# Side-chain swaps in a nanobody against a DUF4142 protein

Target, a DUF4142 domain-containing protein from Methylocystis bryophila: MKTSAAILTCLVFALPAYAGTSAMESSGVNSVLNLSPSSQDFVNEAAIADQFEIESGQLAQTKGDASDKTFAQHIITDHQKSYSQLKGIDPNAPNALDSSKRKMLDELARLSGSDFSKQFRRDQINAHKEAISLFRRYSEKGDNEQLKNFAAKALPELERHLQLADTLR

Starting nanobody (VHH): EVQLVESGGGLVQAGGSLRLFCAASGFTLSGQAVAWLRQAPGKRREWVALILFTDNTYYADSVKDRFTISRDNAKNTVSLQMNSLKPEDTAIYFCARISGRGFDLWGQGTQVTVSS

Backbone model:
């Protein structure tokens, strides 16, 4: 009988559980049913959304037209602040994109000229609609008061970003 | 005062390699987006490599698979490894920080000349 408590202990520590978002949130079921995610799902999705917005904005500063760059200024600035606040609340918030958002970023990065601008603007509208749904649900029905307050304070800014993105199409 | 300073440029034969360095002072490069750009004679300045907020990297098609951008947080530098150099890579190379205001900090540039 070979039971190494050290092996079991290492497996527990080597698997920082729940780096990914639950199926209920990632599938969109919570959004359709107007249900709040868990605090862990909220933090994961909010951090990933901020990272995607920052990096998409940075691509737009490199490859976008003048209107894209003006919009990207707001996106980079505001989502960097949001990410910093989120990391201050939960230092374990992820610092890498998930596979879905990385694929979106890579696809965007392959485009140039007007094709880049069209895709960037479409991505921004969709991402902000997703973020508004996530943040509204958590601000109203979330299980952590500090994160609920964070979500509520961010909503007006997310809504402003969506309005700006709509003007770019 | 915040600065970026490029180094490592020079003359190299086609097929050769160079490594450029971008050193930051007055601020920390960790978590910053940095681009390498180049300007050939008579051409517009163009980006060639990016390292973004979470260390995702992207390359212009003309340099893909030949150039590698990387970050060294301990030395507070970003570097550009350039392999299989071609005469078309001859340019002044700049590093620049990407912020919410766009390219908000530039180095003065380093010349790379690739002879055939």
């Amino acid at each position: 009988m070979k039971t190494s408590a050290a092996i079991l202990t290492c497996l527990v520590f080597a698997l920082p559980a729940y780096a990914g978002t639950s199926a209920m949130e990632s599938s969109g079921v919570n959004s359709v049913l107007n249900l709040s995610p868990s605090s862990q799902d909220f933090v994961n999705e909010a951090a990933i959304a901020d990272q995607f917005e920052i990096e998409s904005g940075q691509l737009a500063q490199t490859k976008g037209d003048a209107s894209d760059k003006t919009f990207a200024q707001h996106i980079i600035t505001d989502h960097q602040k949001s990410y910093s606040q989120l990391k201050g609340i939960d230092p374990n918030a992820p610092n890498a994109l998930d596979s879905s958002k990385r694929k979106m970023l890579d696809e965007l990065a392959r485009l140039s000229g007007s094709d880049f601008s069209k895709q960037f603007r479409r991505d921004q509208i969709n991402a902000h609609k997703e973020a508004i749904s996530l943040f509204r649900r958590y601000s109203e029905k979330g299980d952590n008061e500090q994160l609920k307050n964070f979500a509520a304070k961010a909503l007006p800014e997310l809504e402003r970003h969506l309005q700006l993105a709509d003007t770019l199409r | 005062e915040v600065q970026l300073v490029e180094s490592g440029g020079g003359l190299v034969q086609a097929g050769g390699s160079l490594r450029l360095f971008c050193a930051a002072s007055g601020f920390t490069l960790s978590g910053q987006a940095v681009a390498w750009l180049r300007q050939a004679p008579g051409k517009r300045r163009e980006w060639v490599a990016l390292i973004l907020f979470t260390d995702n990297t992207y390359y212009a098609d003309s340099v893909k698979d030949r150039f590698t951008i990387s970050r060294d947080n301990a030395k507070n530098t970003v570097s550009l490894q350039m392999n299989s150099l071609k005469p078309e890579d001859t340019a002044i190379y700049f590093c620049a920080r990407i912020s919410g205001r766009g390219f908000d900090l530039w180095g003065q540039g380093t010349q790379v000349t690739v002879s055939s």

The site was largely helical. The binder's CDR2 loop lay against target Q51, I54, E55, Q58 and L59 and extended to L105, D106 and A109. Binder CDR3 met target Q58, Q61 and Q73, while framework W47 rested against target T62 and K63. Numbering is sequential along each chain rather than by an antibody scheme.

All structures and binding effects here were computed, and none has been checked by experiment. Each mutant was compared with the working design, the highest-ranked sequence up to that point.

## N56H

The predicted effect of N56H, in CDR2, was strongly negative. Asparagine had touched and hydrogen-bonded to target E55. With the larger histidine ring, the binder could not be placed reliably, so the cause remained unclear.

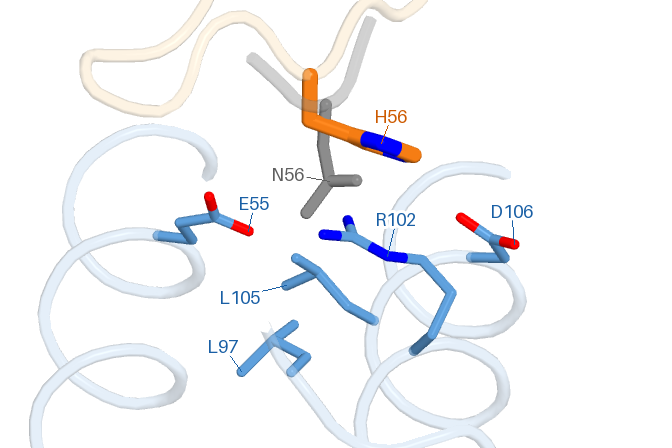
N56H near target E55, R102 and D106, with the old side chain gray, the new one orange and target residues blue. Dashes in these pictures mark polar contacts in a single prediction; a bond that most other predictions lack is treated as absent in the text.

## L52M

L52M, also in CDR2, came out far behind in the prediction. Leucine had nestled against target E55, Q58 and L59, whereas methionine gave no dependable complex. This patch may prefer a compact, branched hydrocarbon to a longer, flexible chain.

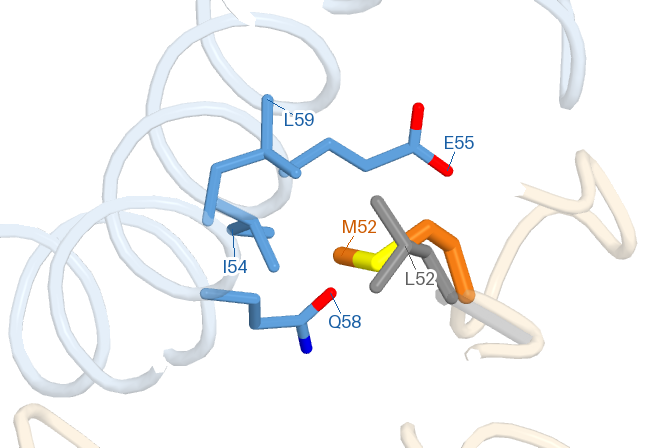
L52M laid onto the earlier pose, beside target E55, Q58 and L59.

## Y58T

The CDR2 swap Y58T ranked much lower. Tyrosine had covered target L59, L105 and A109 and hydrogen-bonded to D106. The mutant's placement was uncertain. Threonine keeps a hydroxyl but probably lacks the reach to span this patch.

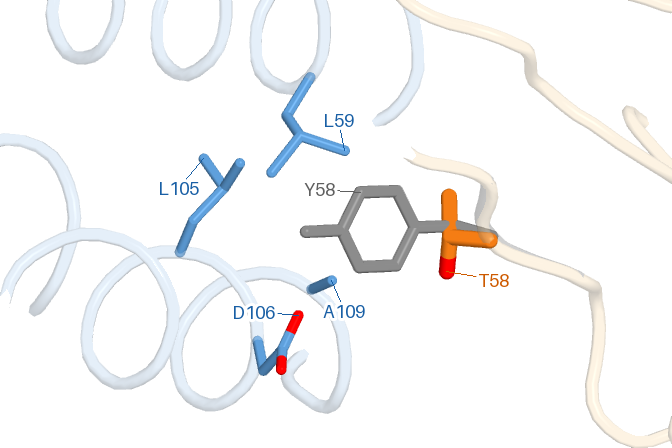
Y58T laid onto the earlier pose, facing target L59, L105, D106 and A109.

## F53N

F53N, in CDR2, ranked much higher and became the working design. Phenylalanine had lain against target Q51, I54, E55 and Y83, with a backbone hydrogen bond to Q58. Asparagine gave up that packing, hydrogen-bonding to Q58 and, through its backbone, to E55.

Nearby, binder T54 reached target A96, and binder N56 traded packing against target E55 for L105. A small amide may suit these polar surroundings and let the loop settle better than a bulky ring does.

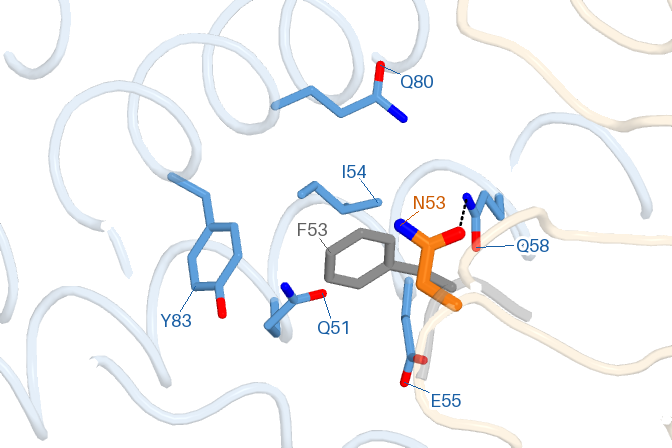
F53N among target Q51, I54, E55, Q58 and Y83.

## R101K

R101K, in CDR3, had a large negative predicted effect. Arginine had only grazed target Q61 and Q73, yet lysine, with the same charge, left no trustworthy binding mode. Such faint contacts did not explain the drop.

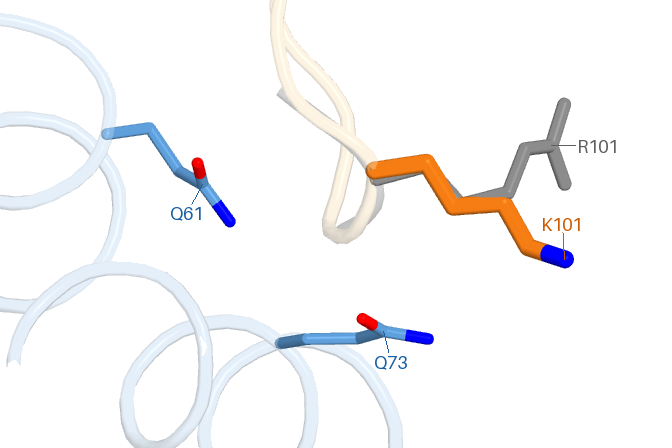
R101K beside target Q61 and Q73.

## N56G

With N56G the prediction fell far behind. In the working design, this asparagine hydrogen-bonded to target E55 and R102 and leaned against R102 and L105. Glycine yielded no reliable complex, plausibly because it removes those side-chain interactions and loosens CDR2.

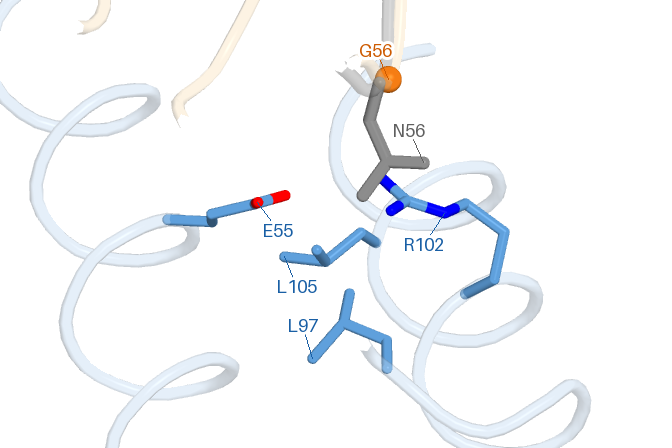
N56G near target E55, L97, R102 and L105.

## G100I

G100I, in CDR3, ranked far lower. The glycine backbone had hydrogen-bonded to target Q61. Isoleucine found no consistent partner, and the binder docked differently. The loop may need glycine's small size or backbone freedom here.

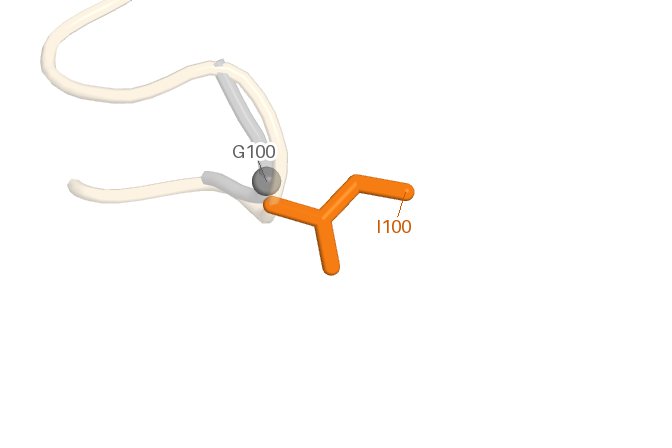
G100I with the old binder laid onto the new pose and no target residue close enough to draw.

## F103L

The CDR3 swap F103L came out behind in the prediction, though not drastically. Phenylalanine had pressed against target T62, while leucine only brushed Q61 and T62. Binder I98 picked up T62 as binder W47 lost it, and binder N53 switched its hydrogen bond from target Q58 to Q51. The larger ring probably filled this space better.

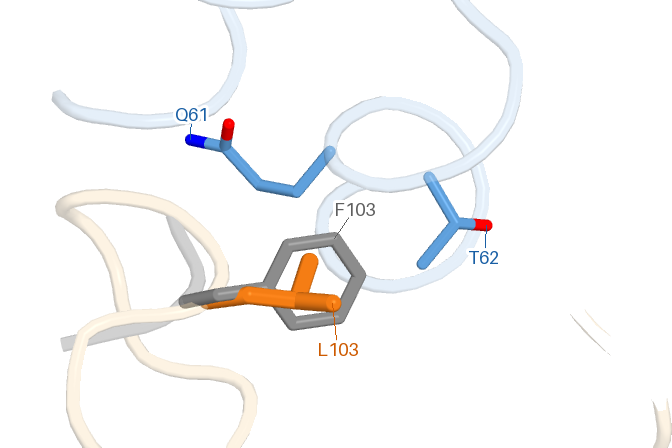
F103L next to target Q61 and T62.

## L52Q

For L52Q, the predicted effect was heavily negative. Leucine had sat against target E55 and L59. The glutamine mutant bound in another arrangement, with the new residue just skimming target L33. Like methionine, glutamine lacks leucine's compact branched shape, and it adds polarity beside a target leucine.

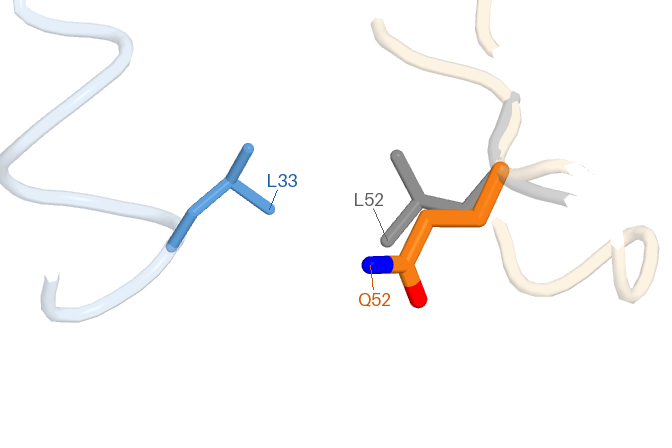
L52Q near target L33, with the old binder laid onto the new pose.

## I98L

I98L, in CDR3, ranked far below the working design. Isoleucine had rested against target Q58, and its isomer produced no credible pose. Branching next to the backbone may matter for the local fit or the loop's shape.

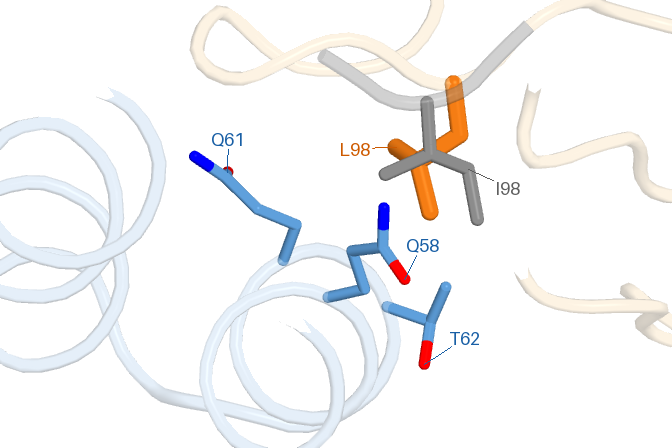
I98L beside target Q58, Q61 and T62.

## Y58V

Y58V finished well behind in the prediction, by a large margin. Tyrosine had still bridged target L59, L105, D106 and A109, and valine left the complex poorly defined. Together with threonine, this suggested that a short side chain, polar or not, could not replace the ring and its hydrogen bond to D106.

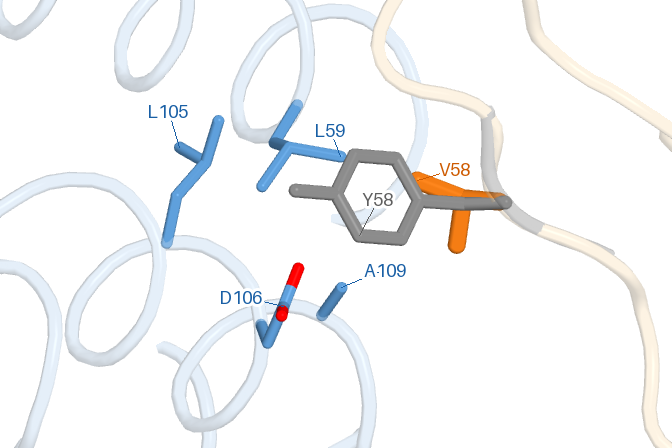
Y58V laid onto the earlier pose, opposite target L59, L105, D106 and A109.

## I98Q

The predicted effect of I98Q was sharply negative. Glutamine kept isoleucine's contact with target Q58 and added hydrogen bonds to that residue's backbone and to T62. However, binder L52 lost target L59, and binder N53 lost its bonds to target E55 and Q58. The local gains apparently came at the expense of the CDR2 fit.

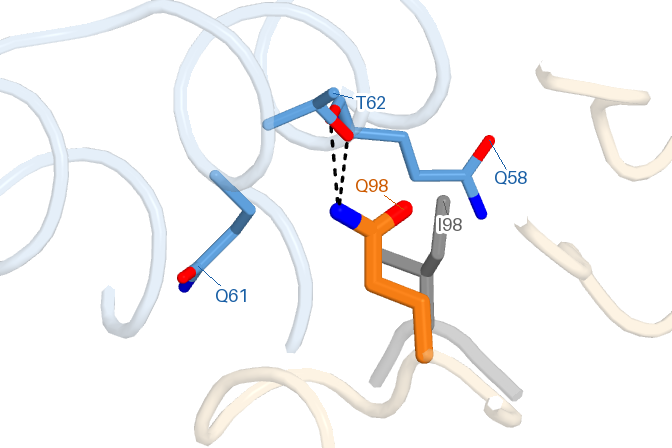
I98Q among target Q58, Q61 and T62.

## G102P

G102P, in CDR3, ranked much lower. Proline made firmer contact with target Q61 than glycine had, binder R101 settled against target Q73, and binder N53 bonded to target Q51. Meanwhile, binder W47 lost target K63, binder L50 lost target T62, and N53 lost its backbone bond to target E55. The rigid ring may have shifted how the binder sat.

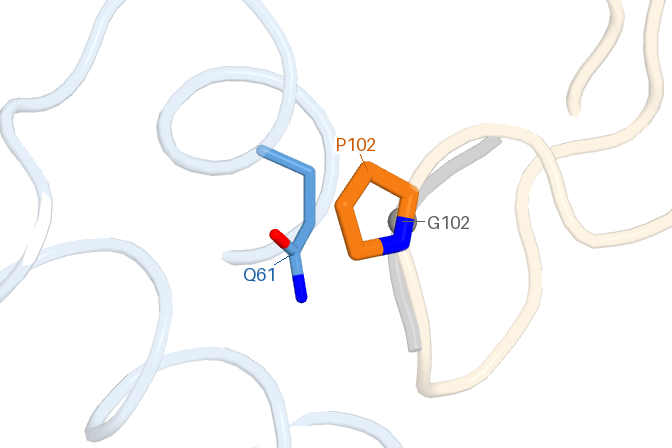
G102P beside target Q61.

## N56H alongside N53

Made in the working design, N56H came out ahead in the prediction and was kept. Asparagine had hydrogen-bonded to target E55 and R102 and touched L105. Histidine lay against R102 and bonded to D106 instead. Neighbors adjusted too: binder L50 took over target L59 from binder L52, and the backbone bond of binder N53 moved from target E55 to Q58.

The same swap had ranked far lower in the starting design, which differed only by having F53. Its value therefore depended on position 53, perhaps through the seating of the loop.

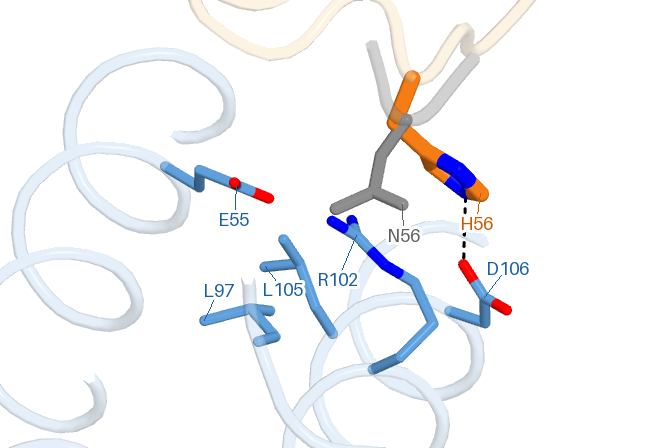
N56H near target E55, L97, R102, L105 and D106.

## G100N

G100N had a strongly negative predicted effect. Glycine now lay only lightly against target Q73, I76 and T77, and asparagine gave no convincing placement. As with isoleucine, the cost may have come from constraining or crowding CDR3.

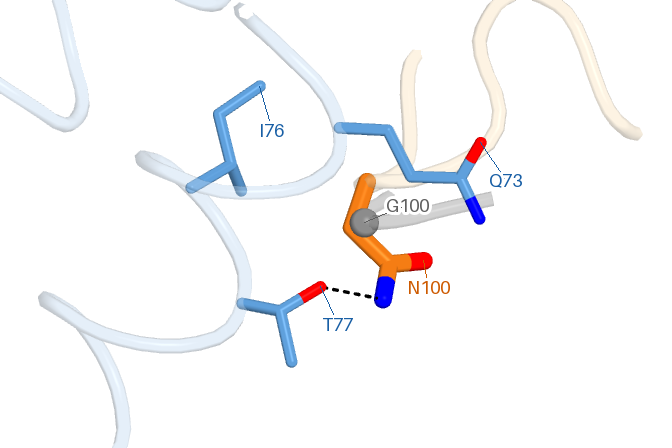
G100N near target Q73, I76 and T77.

## H56D

H56D ranked far lower. Histidine had leaned on target R102 and hydrogen-bonded to D106, whereas aspartate held no lasting contact and the binder changed pose. A negative charge between target E55 and D106 was probably unwelcome, despite the nearby arginine.

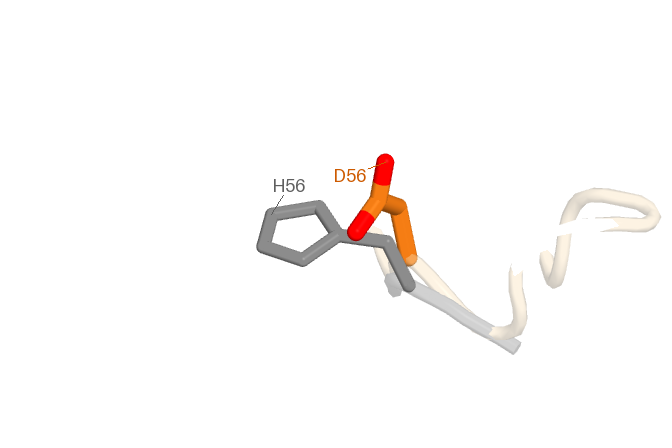
H56D with the old binder laid onto the new pose and no target residue near enough to show.

## T54L

The CDR2 swap T54L came out far ahead in the prediction and joined the working design. Threonine had touched and hydrogen-bonded to target E55. Leucine bonded to E55 through its backbone and fitted against Q51, E55 and the target loop residues N95, A96 and L97.

Binder H56 gained a hydrogen bond to target E55 and binder L52 regained target L59, although binder L50 lost that contact and binder N53 lost a bond to target Q58. The larger nonpolar side chain likely helped by filling the space between helix and loop.

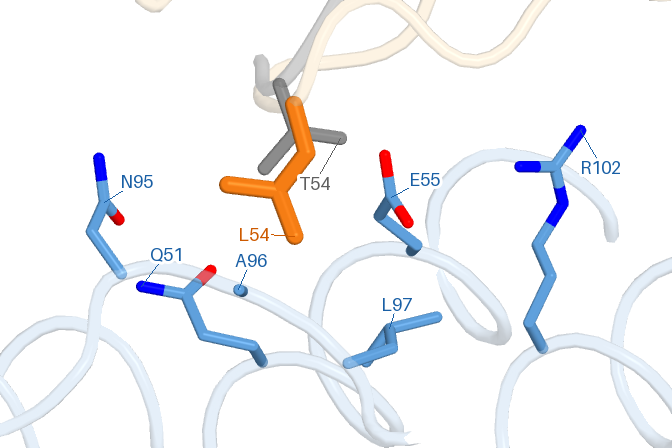
T54L among target Q51, E55, N95, A96 and L97.

## L54H

With L54H, the predicted effect was severely negative. Leucine had spanned target Q51, E55 and N95 through L97, but histidine left the binding mode unresolved. A flat, polar ring probably suited the surface of A96 and L97 poorly.

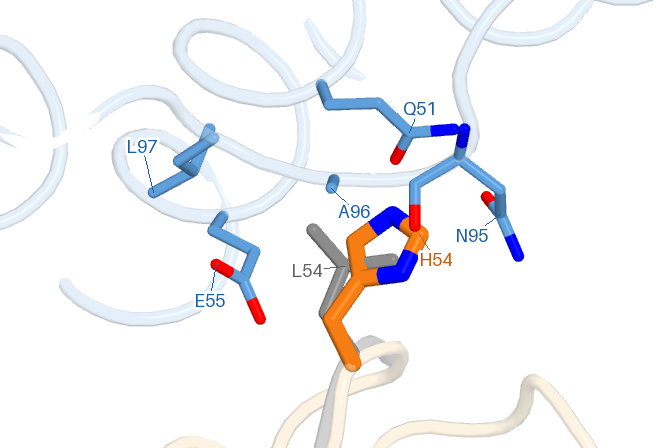
L54H laid onto the earlier pose, beside target Q51, E55, N95, A96 and L97.

## The final design

The best design carried F53N, T54L and N56H, all in CDR2. It ranked far above the start, and its interface was predicted with confidence.

Final sequence: EVQLVESGGGLVQAGGSLRLFCAASGFTLSGQAVAWLRQAPGKRREWVALILNLDHTYYADSVKDRFTISRDNAKNTVSLQMNSLKPEDTAIYFCARISGRGFDLWGQGTQVTVSS

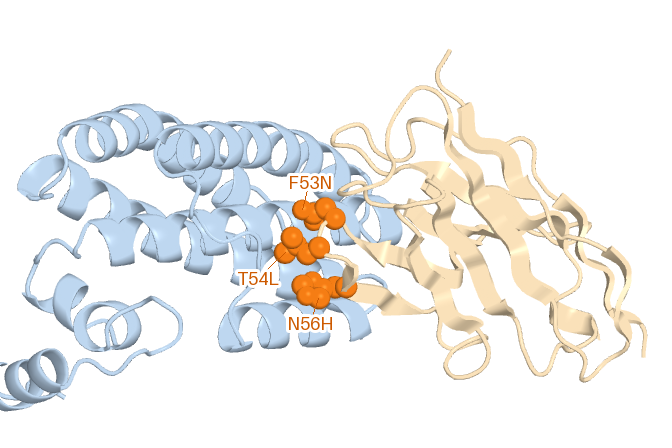
The final complex, with the target pale blue, the binder pale orange and side chains that differ from the start as orange spheres.

## What this target wants

The predictions favored an interface carried mainly by CDR2. They preferred leucine at binder 52 against target E55 and L59, a small amide at 53 bonding to target Q51 and Q58, and leucine at 54 reaching target A96 and L97. With N53 present, histidine was favored at 56, where it finally bonded to target E55 and R102. Position 58 called for tyrosine's ring and hydroxyl across target L59, L105, D106 and A109.

In CDR3, the predictions favored keeping I98 against target Q58 and Q61, F103 against target T62, the glycines at 100 and 102, and R101. Binder A33, W47 and L50 also touched the target but were never varied.

The changes to avoid, as modelled, were longer unbranched chains at 52, histidine at 54, glycine or negative charge at 56, short side chains at 58, and added bulk or rigidity at the CDR3 glycines. Even conservative swaps ranked much lower, and new hydrogen bonds did not help when contacts elsewhere gave way.